# Substitutions in a minibinder against a cyanobacterial tetratricopeptide repeat protein

The starting design was a helical minibinder of 78 residues, directed at a tetratricopeptide repeat protein from Cyanophyceae. All structures and binding effects described here were computed, not measured.

Target sequence: MHCLAIIYANQGDVEKAIAFYQQSLELKEKIGDVQGKTATFAMLGQLLAAQGDFDQALNYLQQSLKILQHLRSPDAEIVKEIIAEVEQMDGDRKFARGI

Starting binder sequence: MSPENREFLKRQIRFMLRFGVDAEAELQFVSLFASLSPRIRRYYERLAEVKREEGFSPPARAKARRILEAILRDLERQ

Here is the predicted structure of the unmutated complex.
Amino acid sequence: MHCLAIIYANQGDVEKAIAFYQQSLELKEKIGDVQGKTATFAMLGQLLAAQGDFDQALNYLQQSLKILQHLRSPDAEIVKEIIAEVEQMDGDRKFARGI
Amino acid sequence: MSPENREFLKRQIRFMLRFGVDAEAELQFVSLFASLSPRIRRYYERLAEVKREEGFSPPARAKARRILEAILRDLERQ
Repeated sequence: MHCLAIIYANQGDVEKAIAFYQQSLELKEKIGDVQGKTATFAMLGQLLAAQGDFDQALNYLQQSLKILQHLRSPDAEIVKEIIAEVEQMDGDRKFARGI
Repeated sequence: MSPENREFLKRQIRFMLRFGVDAEAELQFVSLFASLSPRIRRYYERLAEVKREEGFSPPARAKARRILEAILRDLERQ
């Protein structure tokens, strides 16, 4: 958690990566790659969280989790851990504002 | 490359290997670090070639997995 926001030294590169993952998501929907789509949602969620967009990050991560739970995939536990990390980051931000 | 970027890259590679490998997504992710390390840039170029030649084929995903594993081994080596 503590290093996630520091990892990207160049925000322009992160924005380009997000755009590429959005293109990847569109392709995976077209070709029916369900497993690839869930992974793409999870990666997008993590990149958006690193930029501080916790609302959009959680939206993508929840979509990944919903698919994995419907498929009864054990990978759902990994995504739950990521969601918990993002929720902690969001809570830390809100706590810092209140202090 | 900073220790923080090294640890983040290792974590995300482990995540990608666990969820299954998608040559396009891995190419995009590795590109974030190519300017920070000549070794990572060489791996990025290998991934780019796999995607260009083979797309989303099962052999391409297998090659991408092997490249990601090599990156992880290099990052874990001190």

The binder lay against a largely helical site, using its first two helices and the loop between them. On helix 1, F8 rested on target I7, R11 formed a salt bridge with target E85, Q12 hydrogen-bonded to target Q46, and F15 lay against target A42, M43 and I78. In the loop, F19 met target L68 and D75, and D22 paired with target K28. Helix 2 set A25, Q28, F29 and L32 against target Y21, F20, M43 and A17, respectively.

## E24P

After E24P, the binder was predicted to bind much as before. The glutamate, on helix 2, had made no lasting contact, whereas proline rested on target F20. Proline is often tolerated near the start of a helix, but the added contact brought no evident benefit, and the starting design was kept.

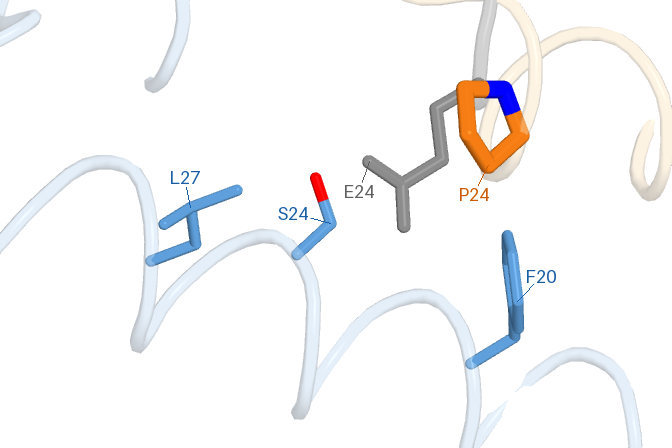
E24P is shown with target F20, S24 and L27, with the old side chain gray, the new one orange and target residues blue, as in all close-ups. Only one of the repeated predictions is pictured each time, with dashes for its possible hydrogen bonds; the discussion ignores those that don't recur across predictions.

## F15W, F19W and Q28L

The binder with F15W, F19W and Q28L matched the starting design in predicted binding. W15 stayed on target A42 and M43 but exchanged I78 for V79. In the loop, W19 added target T38 and A39 to its neighbors, while L28 reached target A17 as well as F20. The site apparently had room for larger rings, but the set offered no net advantage and was dropped.

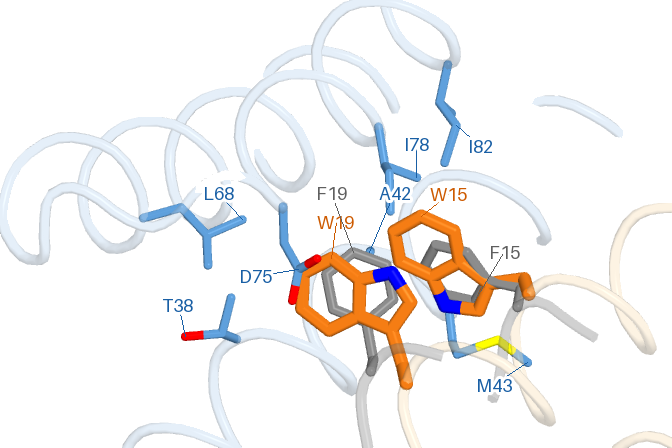
F19W and F15W are shown with target T38, A42, M43, L68, D75, I78 and I82.

## S2P, F19M and A25D

Relative to the starting design, S2P, F19M and A25D together strongly favored complex formation in the model. Near the binder's N terminus, P2 lay against target Y8, where serine had found no steady partner. The flexible M19 retained target L68 and D75 and added A39. D25 kept alanine's contacts with target Y21, while gaining hydrogen bonds to target S24 and T40 and a salt bridge to K28.

The binder also shifted, bringing N5 onto target Y8 and F8 onto target A50. A carboxylate suits a cluster of hydroxyls beside a lysine, although its share of the gain could not be separated from the others. This mutant became the best design so far.

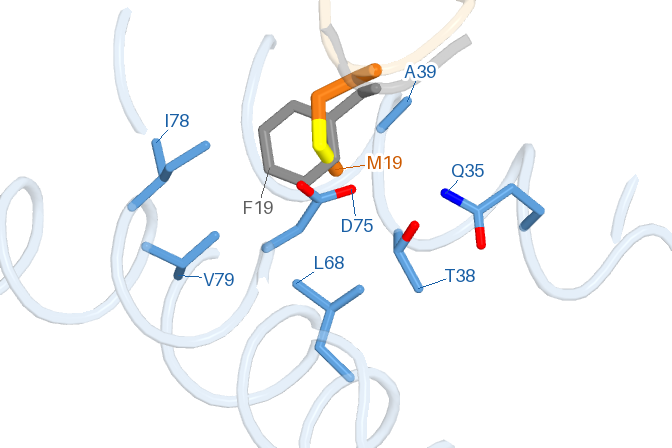
F19M is shown with target Q35, T38, A39, L68, D75, I78 and V79.

## Q12Y, F29H and L32V

With Q12Y, F29H and L32V, predicted binding deteriorated sharply from that of the best design so far. Previously, Q12 had lain against target Q46, F29 against M43, and L32 against D13, A17 and L47. The mutant could not be placed reliably on the target, so its contacts were unknown. A more polar ring at 29 and a shorter chain at 32 may have weakened nonpolar packing, but the bulky tyrosine could also have been responsible. All three were discarded.

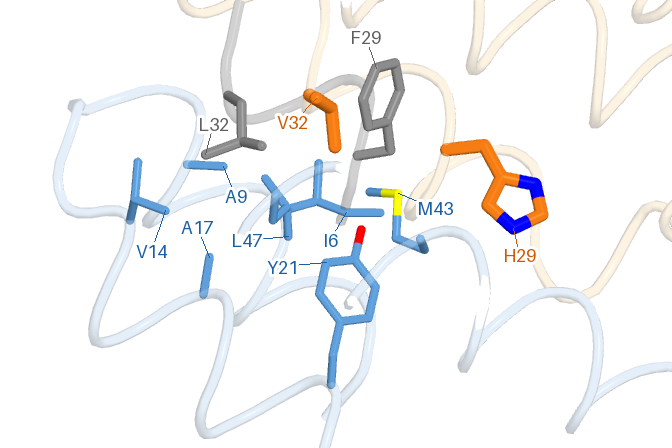
L32V and F29H are shown with target I6, A9, V14, A17, Y21, M43 and L47.

## G20P

After G20P, the binder was expected to bind more tightly. The loop glycine had lacked a steady contact, and proline only grazed target A39. Nearby, however, F15 gained target Q46, M19 gained target V79, and R18 formed a salt bridge with target E81. Proline restricts the backbone, so it may have held the loop in a shape that presented these neighbors well. The substitution was carried forward.

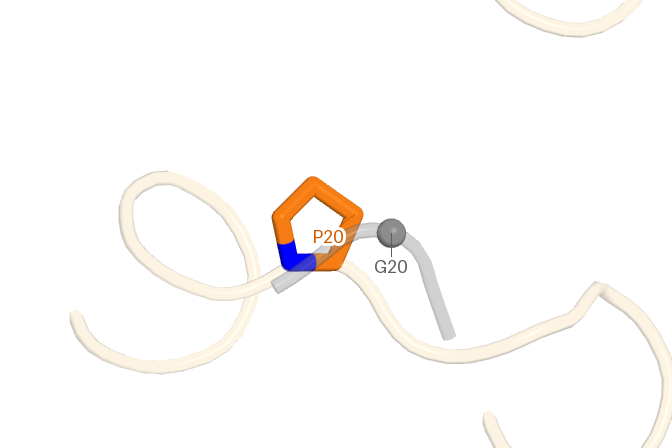
G20P is shown, with no target residue near enough to be drawn.

## Q28A

The binder with Q28A roughly equaled the best design so far in computed binding. On helix 2, glutamine had spanned target A17, F20 and Y21, and alanine still reached both aromatic residues. The amide therefore seemed dispensable, but removing it gained nothing, and Q28 stayed.

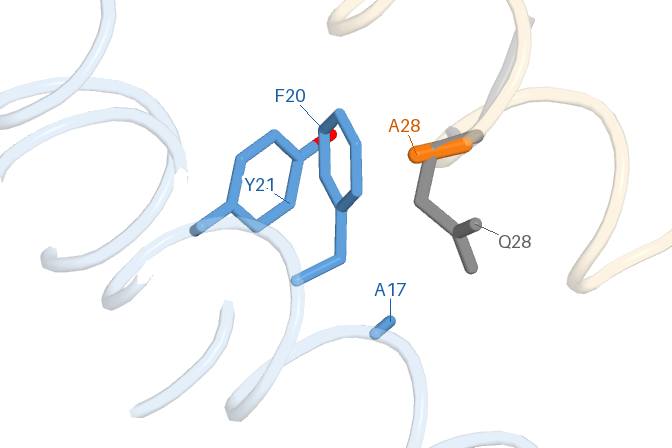
Q28A is shown with target A17, F20 and Y21.

## P20M, V21S and Q28Y

Relative to the best design so far, P20M, V21S and Q28Y were predicted to disfavor complex formation. M20, like proline, only brushed target A39. V21 had rested on target A39 and M43, which the smaller, polar serine scarcely reached, and Y28 kept target A17 and F20 but lost Y21. The contacts of F15 with target Q46 and of M19 with target V79, both acquired with P20, disappeared. A looser loop was a plausible cause, though no substitution was isolated. None was kept.

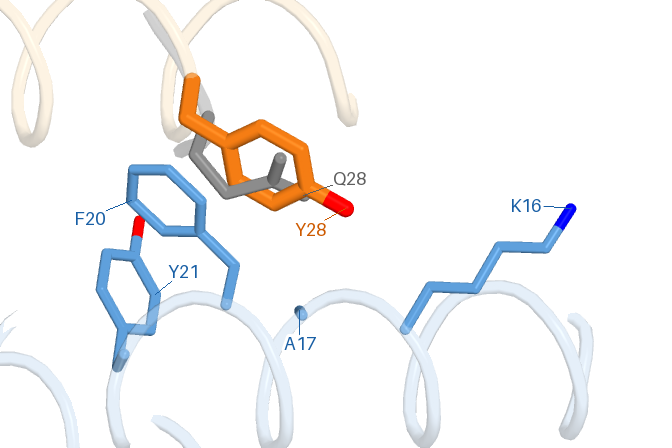
Q28Y is shown with target K16, A17, F20 and Y21.

## N5D

For N5D, modelled binding remained essentially unchanged. Early in helix 1, asparagine had lain against target Y8 and hydrogen-bonded to its backbone. Aspartate did the same, adding a bond to the backbone of target A9 and contact with target I7, which binder E4 no longer touched. This loop of the target seemed to accept either side chain, and N5 remained.

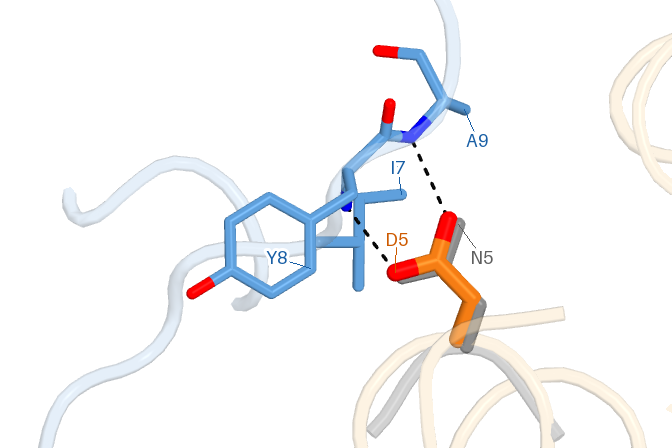
N5D is shown with target I7, Y8 and A9.

## F15Y, Q28L and F29L

After F15Y, Q28L and F29L, the binder was expected to bind far more loosely. No trustworthy arrangement of the complex emerged. F15 had sat among target A42, M43, Q46, I78 and I82, mostly nonpolar surroundings in which a tyrosine hydroxyl might be costly to bury. F29L removed the ring lying on target M43. Because L28 had been tolerated in an earlier combination, suspicion fell mainly on the two phenylalanine substitutions. The mutant was set aside.

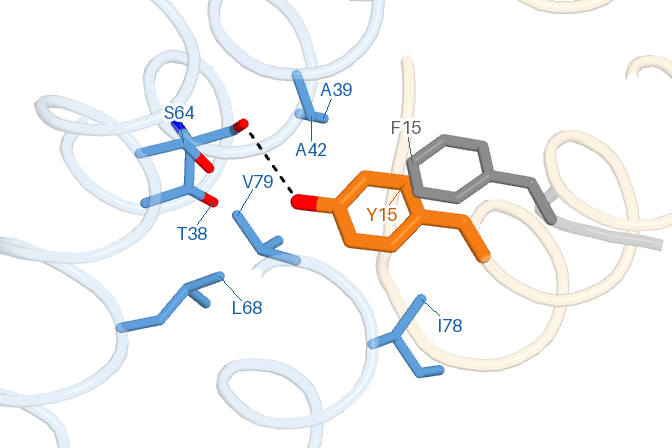
F15Y is shown with target T38, A39, A42, S64, L68, I78 and V79.

## L32I and F56N

The binder with L32I and F56N was predicted to outbind the best design so far. Isoleucine met the same target residues as leucine, D13, A17 and L47, while binder S35, a turn further along helix 2, gained a hydrogen bond to target D13. Position 56, in a loop, had no steady contact in either form. The altered branching may have seated helix 2 better, or asparagine may have helped the binder's own fold. Both substitutions were carried forward.

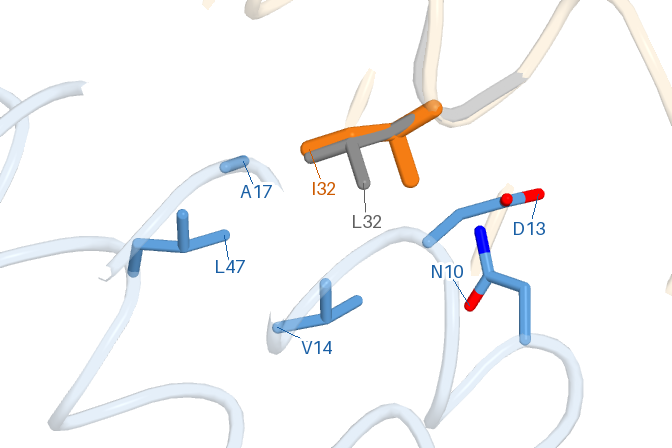
L32I is shown with target N10, D13, V14, A17 and L47.

## E4Q and R14N

In the model, E4Q and R14N left complex formation about as favorable as in the best design so far. Position 4 moved from target I7 to Y8. N14 hydrogen-bonded to target H2, which arginine had only skimmed, and binder K10 and R11 also settled against that histidine. Contacts so near the target's N terminus may have been too mobile to matter, and the pair was not retained.

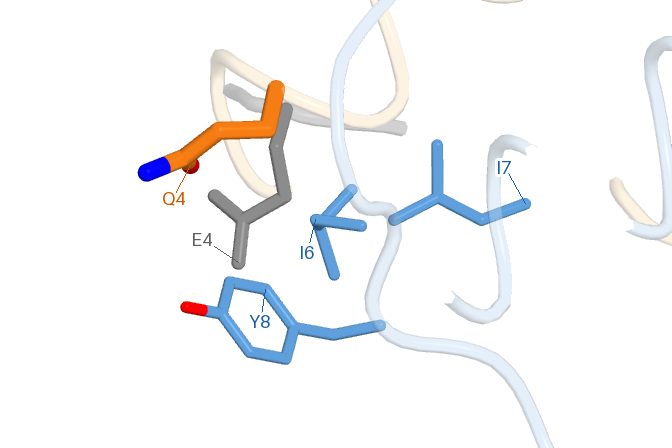
E4Q is shown with target I6, I7 and Y8.

## F8D, F29H and L36V

With F8D, F29H and L36V, computed binding fell steeply. F8 had occupied a nonpolar patch formed by target L4, I7, L47 and A50. Aspartate left it for target I6 and Y8, and binder R11 lost its links to target L4, Q46 and E85. H29 stayed on target M43 and added a hydrogen bond to Y21, while V36 newly touched target A9. These additions probably could not offset the vacated patch, though the three effects were not separated. The mutant was discarded.

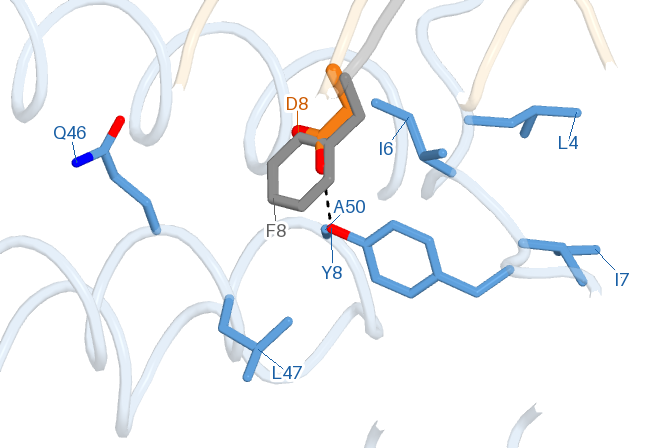
F8D is shown with target L4, I6, I7, Y8, Q46, L47 and A50.

## Q12L and D25E

After Q12L and D25E, the binder was predicted to bind about as well as before. L12 gave up the hydrogen bond to target Q46 but lay against both Q46 and M43. E25 preserved the bonds to target Y21, S24, T40 and K28 and also reached F20, while binder R18 lost its salt bridge to target E81. The polar cluster apparently accommodated either length of acidic side chain. Q12 and D25 stayed.

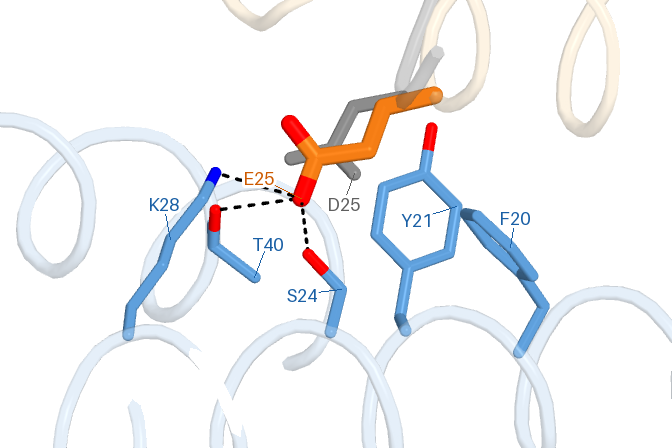
D25E is shown with target F20, Y21, S24, K28 and T40.

## F8R and E24R

The binder with F8R and E24R fell far short of the best design so far in predicted binding. R24 lay more fully on target F20 than glutamate had, but R8 abandoned most of the nonpolar patch and only grazed target A50. The binder shifted, and both R11 and F15 lost target Q46. Since position 24 had earlier tolerated proline, replacing the ring at 8 with a charged group was the likelier cause. Neither substitution was kept.

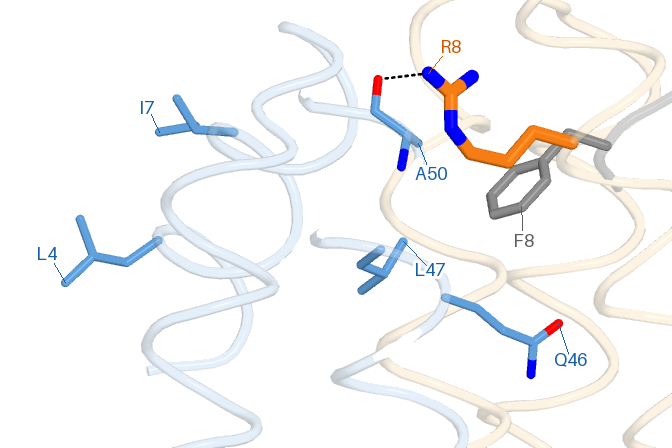
F8R is shown with target L4, I7, Q46, L47 and A50.

## E7Q

Relative to the best design so far, E7Q had no clear effect on modelled complex formation. The helix 1 glutamate had only brushed target M1, and glutamine made no lasting contact. The charge at this peripheral position seemed unimportant, and E7 remained.

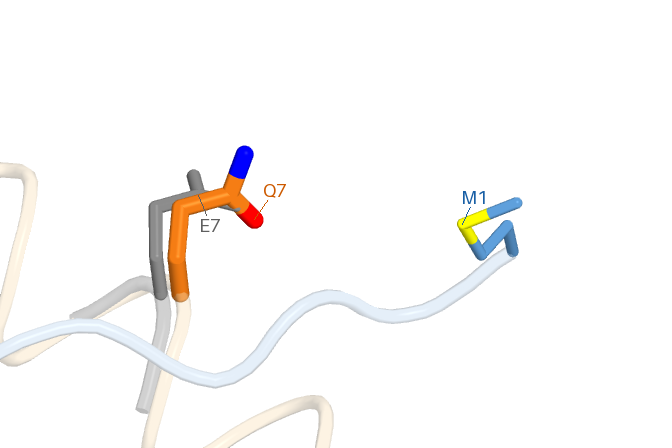
E7Q is shown with target M1.

## K51Y

For K51Y, predicted binding deteriorated. Neither lysine nor tyrosine at this helix 3 position had a steady contact with the target, and the added contact of binder E24 with target F20 did not explain the decline. An effect on the binder's own fold was possible. K51 was retained.

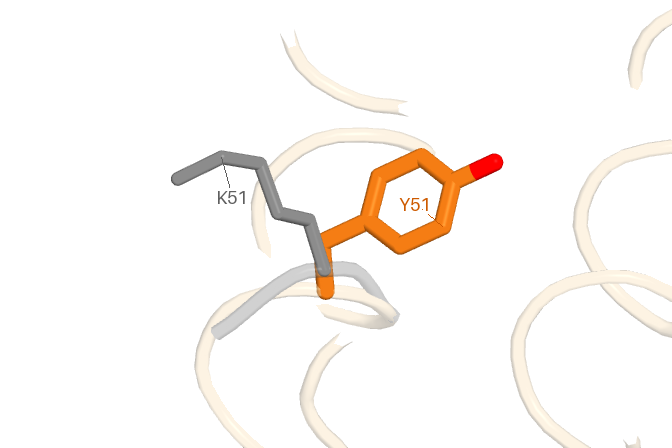
K51Y is shown, with no target residue within drawing range.

## R11H

After R11H, the binder was expected to bind more loosely. Arginine had reached from helix 1 to hydrogen-bond with target Q46 and the backbone of H2, lie against target L4 and pair with target E85. Histidine, shorter and mostly uncharged, touched only target I7. The binder shifted, and F8 moved off target L4 and A50 toward A9 and D13. Arginine's reach and charge thus appeared to hold helix 1 in position, and R11 was kept.

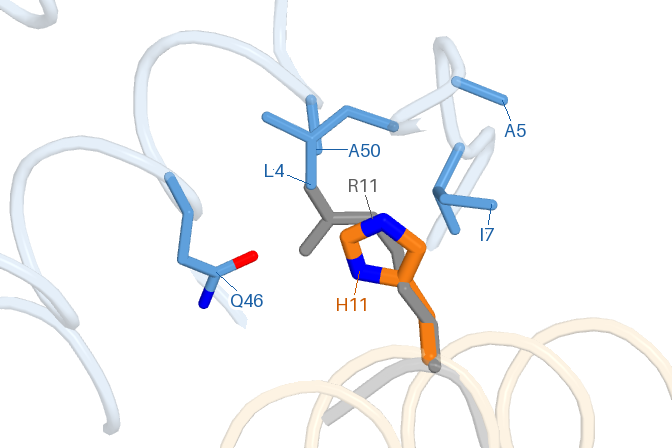
R11H is shown with target L4, A5, I7, Q46 and A50, with the old binder laid onto the new pose.

## F8I, R11V and D25N

The binder with F8I, R11V and D25N badly underperformed the best design so far in the predictions. I8 kept only target L47 from the old patch and picked up target V14. V11 scarcely reached target Q46 and could form none of arginine's side-chain bonds. N25 hydrogen-bonded to target K28 but lost the salt bridge and the bonds to target Y21, S24 and T40. The binder shifted as well. With several anchors altered at once, the loss could not be assigned to any one, and the mutant was dropped.

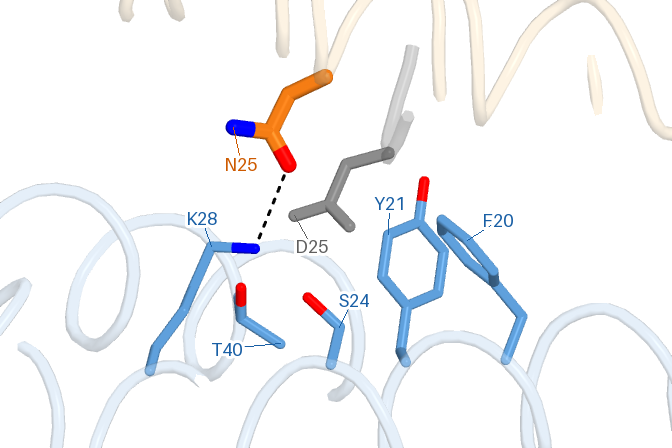
D25N is shown with target F20, Y21, S24, K28 and T40.

## The resulting design

The best design overall carried S2P, F19M, G20P, A25D, L32I and F56N. It was predicted to bind far better than the starting design, and its interface was modelled with confidence.

Final binder sequence: MPPENREFLKRQIRFMLRMPVDAEDELQFVSIFASLSPRIRRYYERLAEVKREEGNSPPARAKARRILEAILRDLERQ

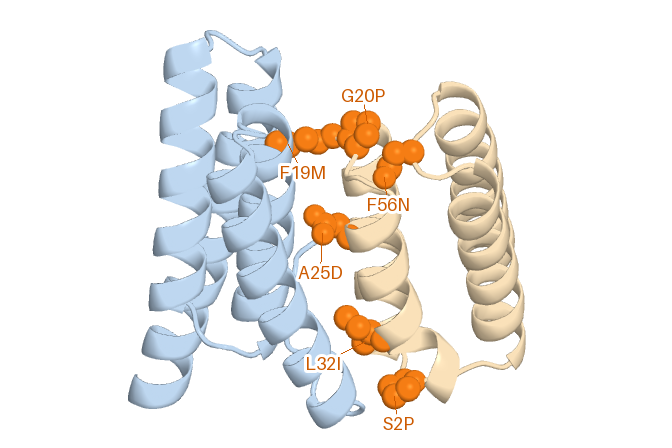
The whole final complex is shown with the target pale blue, the binder pale orange and the side chains that differ from the start as orange spheres.

## What the target wants from a binder

The predictions favored a nonpolar core built on binder F8 against target L4, I7, L47 and A50, F15 against target A42, M43, I78 and I82, and F29 against target M43. Every mutant that replaced F8 or F29 had much weaker predicted binding, although each carried other substitutions. Position 15 accepted tryptophan in one combination, whereas tyrosine appeared only in a mutant that lost its predicted fit.

Around this core, the models favored arginine at 11 for target Q46 and E85, and an acidic residue at 25 for target S24, K28 and T40. Proline at 20 helped on its own, probably by stiffening the loop, and methionine at 19 and isoleucine at 32 belonged to favorable combinations. Binder positions 5, 7, 24 and 28 tolerated the single substitutions tried.

The predictions argued against putting a charge at 8, shortening R11, removing the loop proline or placing tyrosine at 51. They gave little reward for extra contacts at the rim, so the favored course was to preserve the aromatic core and the charged anchors beside it.